# Reading a Helical Surface: Changes to a Small Binder for a Bacterial Phosphohydrolase

The target is a phosphohydrolase from bacteria, an enzyme of the kind that removes phosphate groups from other molecules. The chain used here may be only one domain of it.

Target sequence: MKEPIFRDAVGRLENSIRRMQANDSSGHDWWHTWRVRNLATYIASKENADLLVVELAALLHDVSDWKFNIDEKAGFDNVKGLLVVNKLEKYTRPVISCIRNISFKGAGVPDKSGSIEAQCVQDADRLDAIGAIGIARTFAFGGHHNRTLFDPEAKPVMVTSFEQYKSQNSPTINHFYEKLFLLRDRLNTNTAKRIAANRHQYLEDFIKQFMDEWNGSDFIREPDH

The site is mostly helical. One part holds the target's N15, S16, R19 and M20. Another runs from K73 through A74, D77, N78, K80, G81, L82, V84 and V85, with K87 in a loop just beyond. It is a mixed surface, with greasy patches beside positive lysines and an arginine, and a negative charge at D77.

The binder is a 63-residue miniprotein with three helices. Helices 1 and 2 face the target, while helix 3 makes no steady contact with it.

Starting binder sequence: MDELDELIDSLGQYVKEQNGKNIAGIRMIADIAFDILKEDSDDPEAVEKSREEFSEYLDEIEQ

The two are predicted to dock like this:
């Protein structure tokens, strides 16, 4: 009975992840992971990817994040440990392969070619960074890291190395230009590209309204009526 | 109790695979697993005793 045993193990892993991510205020909480898992498995079902590997990689994708571990090796060791204690150790190699390929290096750094499973998880994670929820997450992350909202004198920087990306501390609005607006065209799967259209439009509409308010354009113009 | 024994075996396997490294990660994962098991356990004091024994084991490895 592989399916019931697998679902029980995934449920225990889910509980472990939820506890690990409790009280996160940076936008990398359990509910982000939950949304990414749902998106990734949906994309995987349309793209004929291995649903088991995709679900596990999606659940674990933030555990390895360099921002939350003492180093990258510790992050992947913790992914392995969570799989082991939840009786999922046979998936360690394919899951880490997926997660390693979705780890991000900066706007000017090319994406690595990955398996269809890695593409599904990467696309889902990127889709969660755009649209209405993505906007809210971006400001939560910026606030957590003491970034200002906007500074019209601070220009966006297109970083070309992972080291530059790690050291960024620009205003939160600049993150839209440095990353979020670029994500639609870097998606891998046709399924994700279809979903992204509306989410990307929401980013554009948000920035337009933000700048109108910042510049006073919404009260300078007289209405037609 | 079979679940407690299974957890201890899994944690022992993980410690062996880490070869004395990443003790902080092992503690975090173990504490989460013991917390989950305690909530469903018929004998939460046995779970806590095992947690303490495992923590002491990790302390010895760090020395």
């Amino acid at each position: 009975m592989k399916e019931p045993i697998f679902r029980d193990a995934v449920g225990r892993l889910e509980n472990s992840i939820r506890r690990m991510q409790a009280n996160d205020s940076s936008g990398h909480d359990w509910w982000h992971t939950w949304r990414v898992r749902n998106l990734a498995t949906y994309i995987a079902s349309k793209e004929n990817a291995d649903l088991l590997v995709v679900e596990l990689a999606a659940l674990l994708h933030d555990v390895s994040d360099w921002k939350f571990n003492i180093d990258e090796k510790a992050g992947f060791d913790n992914v392995k440990g969570l799989l082991v204690v939840n009786k999922l150790e046979k998936y360690t190699r394919p899951v880490i392969s997926c997660i390693r390929n979705i780890s991000f290096k900066g706007a000017g750094v090319p994406d690595k070619s990955g398996s269809i499973e890695a593409q599904c998880v990467q696309d889902a994670d990127r889709l969660d960074a755009i649209g209405a929820i993505g906007i809210a997450r971006t400001f939560a992350f910026g606030g957590h890291h003491n970034r200002t909202l906007f500074d019209p004198e601070a220009k966006p920087v297109m970083v070309t190395s992972f080291e530059q990306y790690k050291s960024q501390n620009s205003p939160t609005i600049n993150h839209f230009y440095e990353k979020l607006f670029l994500l639609r065209d870097r998606l891998n799967t046709n399924t994700a590209k279809r979903i992204a259209a509306n989410r990307h439009q929401y980013l554009e509409d948000f920035i337009k309204q933000f700048m109108d308010e910042w510049n006073g354009s919404d009260f300078i113009r007289e209405p037609d009526h | 109790m079979d679940e407690l024994d299974e957890l201890i075996d899994s944690l022992g396997q993980y410690v062996k695979e880490q070869n004395g490294k990443n003790i902080a990660g092992i503690r975090m994962i173990a504490d989460i697993a013991f917390d989950i098991l305690k909530e469903d356990s018929d004998d939460p004091e046995a779970v806590e005793k095992s947690r303490e024994e495992f923590s002491e084991y990790l302390d010895e490895i760090e020395q």

Every structure and every verdict below is computed, and no experiment stands behind them. Each candidate is compared with the parent sequence, meaning the design that has ranked highest up to that point.

## K to R at position 16

Give me a call on K to R at position 16, in helix 1 of the binder: keep, cut or indifferent?

**Result:** Indifferent; predicted binding is flat, and the parent sequence keeps K16.

Neither side chain makes a steady contact with the target. The change also preserves the positive charge, so a flat prediction is unsurprising.

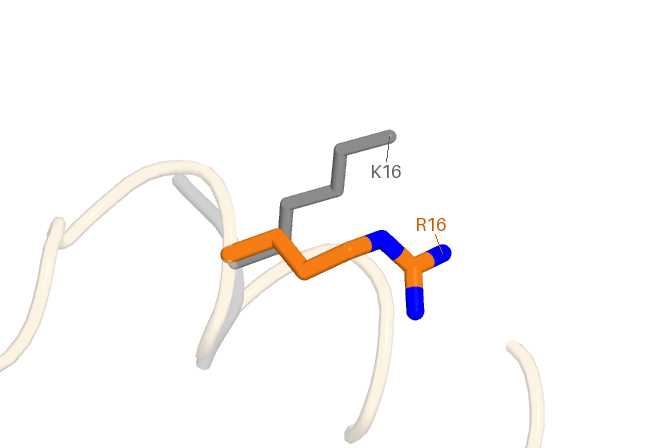
Close-up of K to R at position 16, with the old side chain in gray and the new one in orange; no target residue (these would be blue) is close enough to be drawn. In every panel, a dashed line is a polar contact in that particular model; the description keeps to bonds found in a majority of the models.

## I to H at position 29, with E to G at position 39

Is this binder improved by I to H at position 29 together with E to G at position 39, both in helix 2?

**Result:** It appears not; predicted binding worsens by a wide margin, and the parent sequence stands.

In the parent, the binder's I29 nestles among the target's N78, G81, L82 and V85, and its E39 forms a salt bridge with the target's R19. The model finds no reliable placement for the variant, so its new contacts can't be read. A likely reason is that histidine is too polar for a greasy spot, while glycine has no charge to offer R19. The two effects can't be separated here.

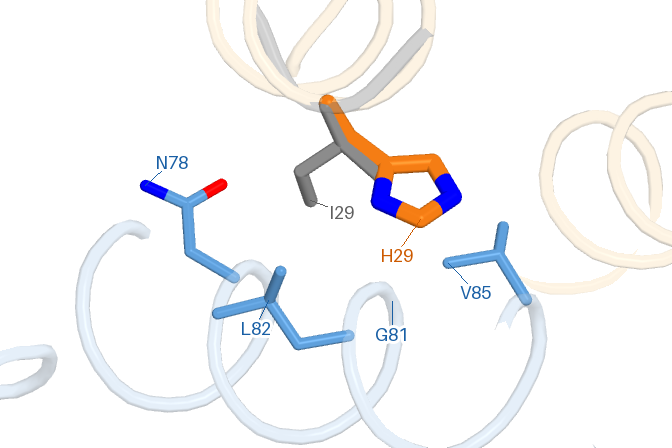
Close-up of I to H at position 29, with the variant laid onto the earlier design's pose, near the target's N78, G81, L82 and V85.

## E to I at position 6, I to H at position 32, and E to K at position 39

How do E to I at position 6 in helix 1, and I to H at 32 and E to K at 39 in helix 2, affect this binder compared with the parent sequence?

**Result:** The candidate probably underperforms the parent by a large margin, so none of the three is kept.

The parent's E6 pairs with the target's K87, its I32 sits against S16, R19 and M20, and its E39 pairs with R19. With all three changed, no trustworthy pose emerges. Charge offers a plausible reason: isoleucine can't pair with K87, and a lysine at 39 would face an arginine of like charge. The blame can't be divided among the changes.

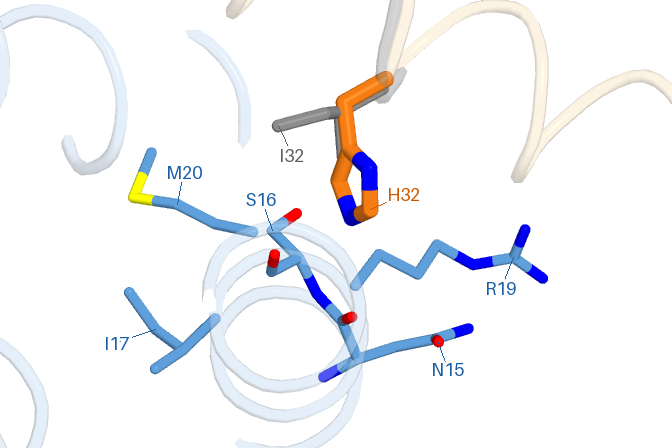
Close-up of I to H at position 32, with the variant laid onto the earlier design's pose, near the target's N15, S16, I17, R19 and M20.

## Q to N at position 18, with D to N at position 35

Keep, cut or indifferent: Q to N at position 18 in helix 1, with D to N at position 35 in helix 2?

**Result:** Cut; predicted binding worsens, and the parent sequence is unchanged.

The binder's Q18 rests against the target's D77, while its D35 only grazes R19. The variant's placement is too uncertain to show what replaces those contacts. Asparagine is shorter than glutamine, so it may reach D77 less well, though the change at 35 could also contribute.

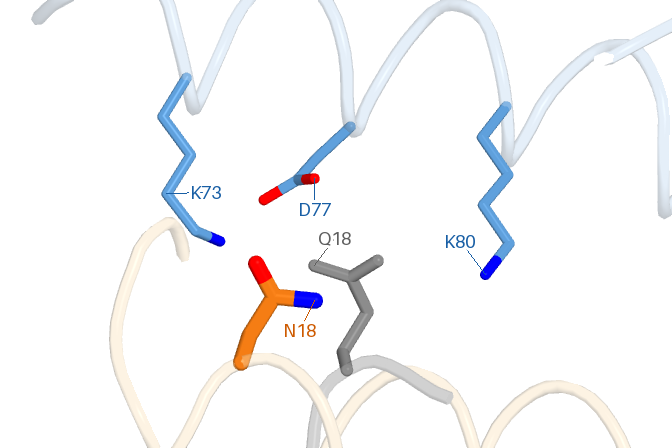
Close-up of Q to N at position 18, near the target's K73, D77 and K80.

## E to R at position 56

Is this binder improved by E to R at position 56, in helix 3?

**Result:** It appears so; predicted binding improves, and R56 joins the parent sequence.

This change stands alone, so the gain belongs to it. Yet neither the old glutamate nor the new arginine makes a steady contact with the target. The charge is reversed, but the contacts don't explain why that helps.

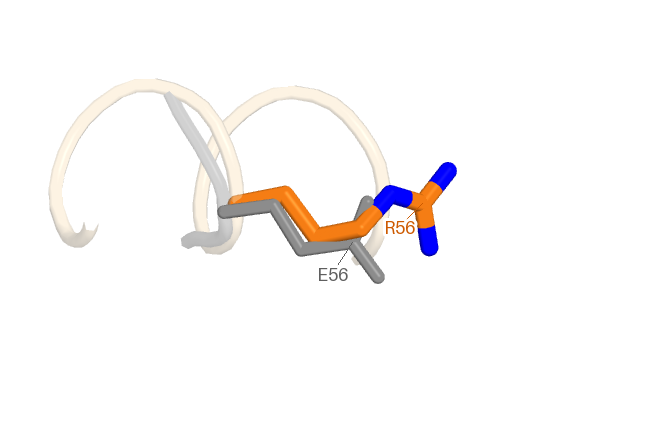
Close-up of E to R at position 56; no target residue is close enough to be drawn.

## Y to F at position 14, with K to E at position 21

Weigh Y to F at position 14, in helix 1, and K to E at position 21, in the loop after it, against the parent sequence.

**Result:** The candidate probably outperforms the parent, and both changes are carried forward.

The binder's Y14 had hydrogen-bonded to the backbone of the target's D77 and touched K80 and G81. F14 gives up that bond and keeps only G81. At 21, a lysine with no steady contact becomes a glutamate in a salt bridge with the target's K73. Elsewhere, the binder's E6 now lies against K87 and its S10 against V84. The new pairing of opposite charges may outweigh the lost bond, but the changes were only tested together.

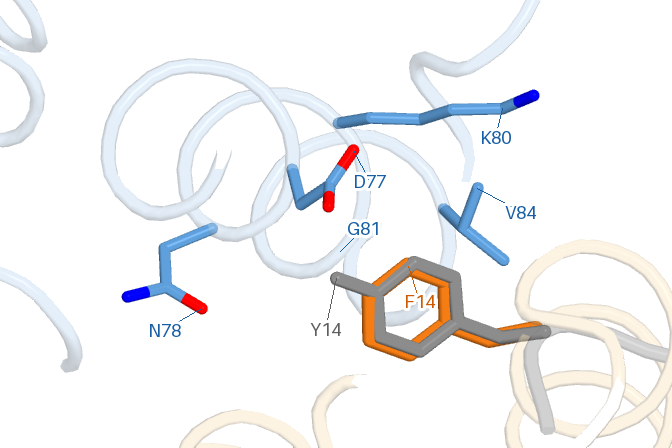
Close-up of Y to F at position 14, near the target's D77, N78, K80, G81 and V84.

## Q to L at position 18, with N to D at position 22

Would you keep, cut or shrug at Q to L at position 18, in helix 1, with N to D at position 22, in the loop?

**Result:** Cut; predicted binding worsens sharply, and Q18 and N22 stay.

L18 still touches the target's D77, but as a greasy side chain against a charged one. N22 had hydrogen-bonded to the target's N78. D22 instead forms a salt bridge with K73, while sitting near the like charge of D77. That repulsion may offset the new salt bridge. A new contact between the binder's A33 and the target's V85 doesn't rescue the candidate.

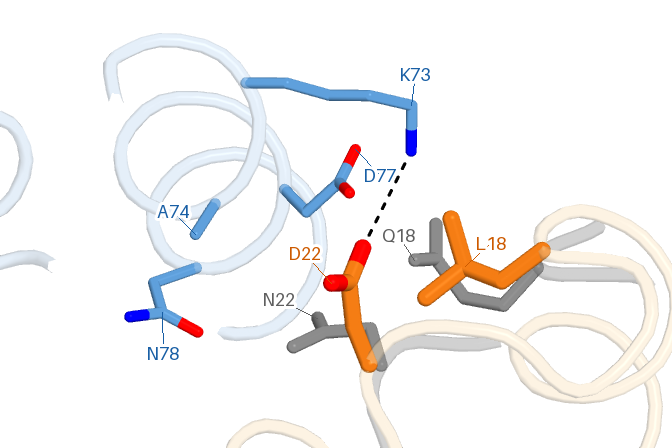
Close-up of N to D at position 22 and Q to L at position 18, near the target's K73, A74, D77 and N78.

## N to S at position 22, with E to K at position 39

Do N to S at position 22, in the loop, and E to K at position 39, in helix 2, improve this binder?

**Result:** It appears not; predicted binding is far worse, and the parent sequence holds.

The parent's N22 bonds to the target's N78, and its E39 pairs with R19. The variant's pose is too unsure to read. Lysine at 39 puts positive charge opposite positive charge, which probably hurts, but the smaller serine at 22 may share the blame.

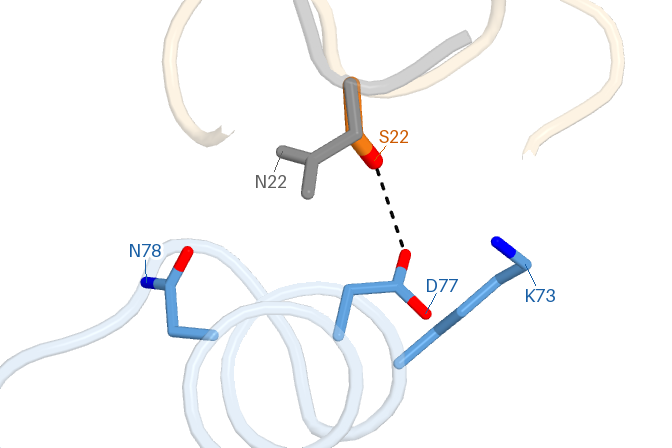
Close-up of N to S at position 22, near the target's K73, D77 and N78.

## A to S at position 33, with D to E at position 40

Evaluate A to S at position 33 and D to E at position 40, both in helix 2, against the parent sequence.

**Result:** The candidate probably outperforms the parent, and both changes are kept.

A33 had no steady contact, and S33 merely brushes the target's V85. Position 40 touches nothing before or after, and its negative charge is unchanged. The binder's S10 also gains a contact with V85. These small shifts don't clearly explain the gain.

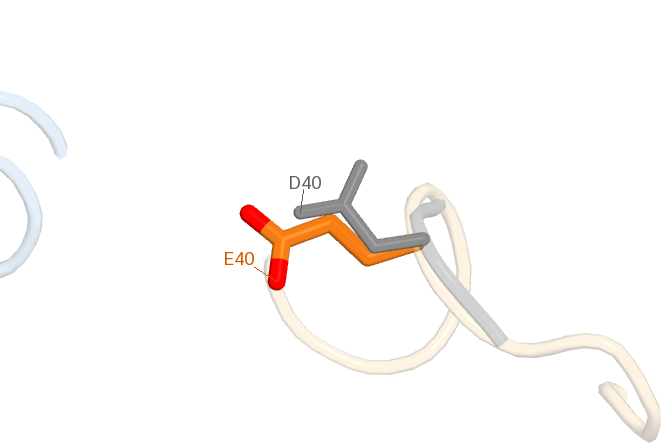
Close-up of D to E at position 40; no target residue is close enough to be drawn.

## D to T at position 2, with I to L at position 61

What's the call on D to T at position 2, in helix 1, with I to L at position 61, in helix 3: keep, cut or indifferent?

**Result:** Indifferent; predicted binding is flat, and the parent sequence stays as it was.

Neither position makes a steady contact with the target, with the old residues or the new. Changes this far from the interface may simply have little to act on.

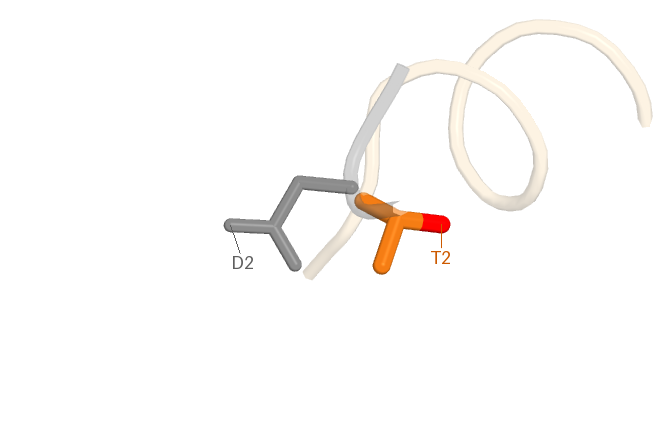
Close-up of D to T at position 2; no target residue is close enough to be drawn.

## Q to F at position 13, F to N at position 14, and D to Q at position 35

Is this binder improved by Q to F at 13 and F to N at 14, in helix 1, along with D to Q at 35, in helix 2?

**Result:** It appears so; predicted binding improves, and all three changes enter the parent sequence.

Q13 had hydrogen-bonded to the target's E89, whereas F13 lies against V84. F14 had touched D77 and G81. N14 now hydrogen-bonds to the backbone of G81 and touches both G81 and V84. Position 35 grazes R19 either way. Elsewhere, the binder's Q18 bonds to the backbone of D77, and its E21 pairs with K73. A plausible reading is that a greasy ring suits V84 while a polar side chain suits the exposed backbone at G81, but no variant isolates either change.

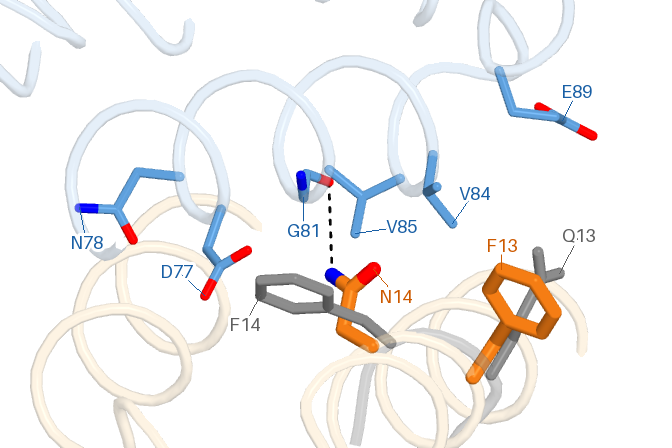
Close-up of F to N at position 14 and Q to F at position 13, near the target's D77, N78, G81, V84, V85 and E89.

## E to D at position 17, with I to L at position 29

How do E to D at position 17, in helix 1, and I to L at position 29, in helix 2, compare with the parent sequence?

**Result:** The candidate probably underperforms the parent by a wide margin, so E17 and I29 remain.

The parent's E17 forms a salt bridge with the target's K80, and its I29 fills the space among N78, G81, L82 and V85. No dependable pose is found for the variant. Both changes look mild, but aspartate is shorter than glutamate and leucine is shaped differently from isoleucine. Either could disturb a close fit.

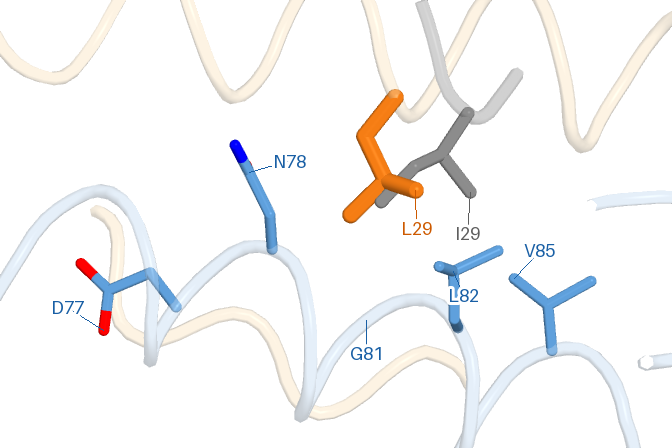
Close-up of I to L at position 29, near the target's D77, N78, G81, L82 and V85.

## I to V at position 36

Give me a call on I to V at position 36, in helix 2: keep, cut or indifferent?

**Result:** Cut; predicted binding worsens, and I36 stays.

I36 touches the target's N15, S16 and R19. V36 keeps N15 and R19 but loses S16. Valine is smaller, so it probably fills the spot less completely. With nothing else altered, the loss can be assigned to this change.

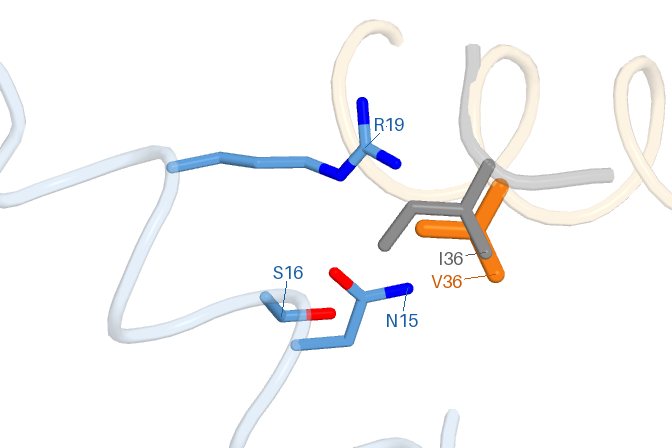
Close-up of I to V at position 36, near the target's N15, S16 and R19.

## E to A at position 17, with I to L at position 36

Is this binder improved by E to A at position 17, in helix 1, and I to L at position 36, in helix 2?

**Result:** It appears not; predicted binding worsens greatly, and the parent sequence is untouched.

L36 keeps all three of I36's contacts, with the target's N15, S16 and R19. At 17, the salt bridge to K80 disappears, leaving only a hydrogen bond from the binder's own backbone to K80. Losing that charge pair is the likelier cause, though the leucine isn't cleared.

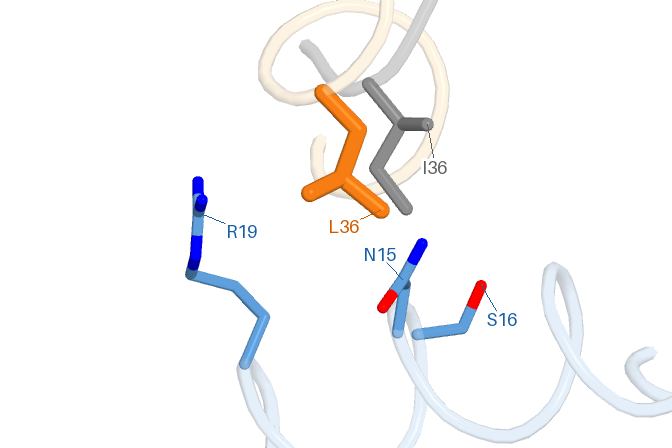
Close-up of I to L at position 36, near the target's N15, S16 and R19.

## N to Y at position 14, with E to Q at position 40

Compare N to Y at position 14, in helix 1, with E to Q at position 40, in helix 2, against the parent sequence.

**Result:** The candidate probably underperforms the parent by a large margin, and neither change is kept.

Y14 hydrogen-bonds to the backbone of the target's D77 and touches G81, but N14's bond to the G81 backbone and its contact with V84 are gone. The binder's Q18 also loses its own bond to the D77 backbone. The bulkier tyrosine may be crowding out that arrangement. Q40 just grazes N15, and new contacts from the binder's M28 to the target's W66 and F68 don't make up the difference.

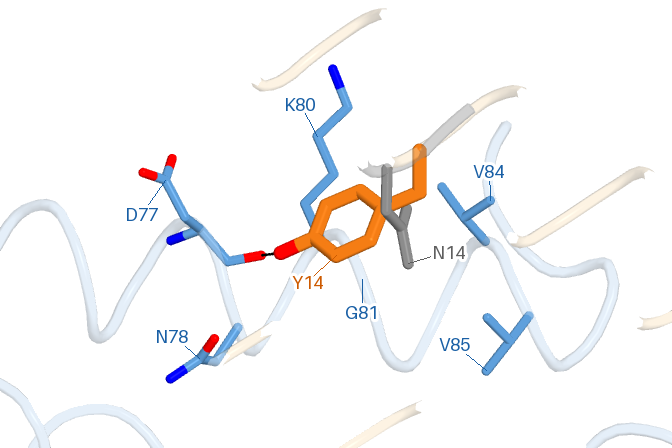
Close-up of N to Y at position 14, near the target's D77, N78, K80, G81, V84 and V85.

## The final design

The highest-ranked design is the one that gained F13, N14 and Q35. It also carries E21, S33, E40 and R56 from earlier rounds. It is predicted to bind far better than the starting binder, with a confidently modelled interface.

Final binder sequence: MDELDELIDSLGFNVKEQNGENIAGIRMIADISFQILKEESDDPEAVEKSREEFSRYLDEIEQ

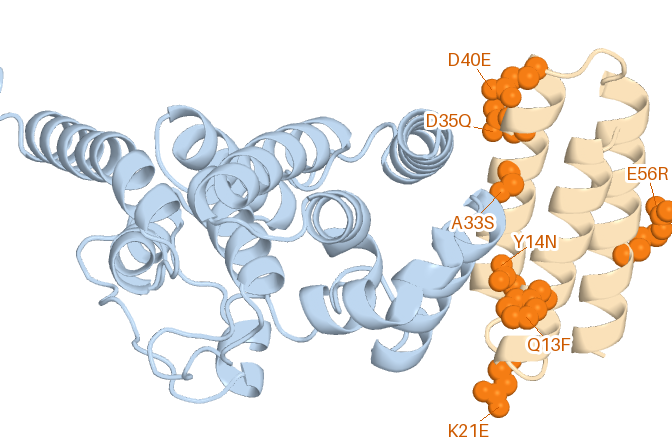
The whole final complex, with the target in pale blue, the binder in pale orange, and the side chains that differ from the start shown as orange spheres.

## What this target wants from a binder

The predictions favor greasy side chains in helix 2 where it meets the target's two patches. I29 serves the area around L82 and V85, while I32 and I36 cover S16 and R19. Position 36 gives the clearest lesson, since trimming it to valine alone costs predicted binding. Histidine at 29 or 32 and leucine at 29 appear only in failing combinations, so the case against them is suggestive. In helix 1, L7, L11 and F13 cover V84 and V85.

Around that core, the target's positive residues favor negative partners: E6 for K87, E17 for K80, E21 for K73 and E39 for R19. Every candidate that removes the charge at 6, 17 or 39, or shortens the side chain at 17, ranks far worse, though always with another change alongside.

Between D77 and G81, the predictions favor uncharged polar side chains: N14, Q18 and N22. Avoid adding negative charge near D77, and be wary of a bulky tyrosine at 14 once its neighbors have adapted to asparagine. Positions away from the interface are harder to read: some changes there do nothing, while R56 helps for reasons the contacts don't reveal.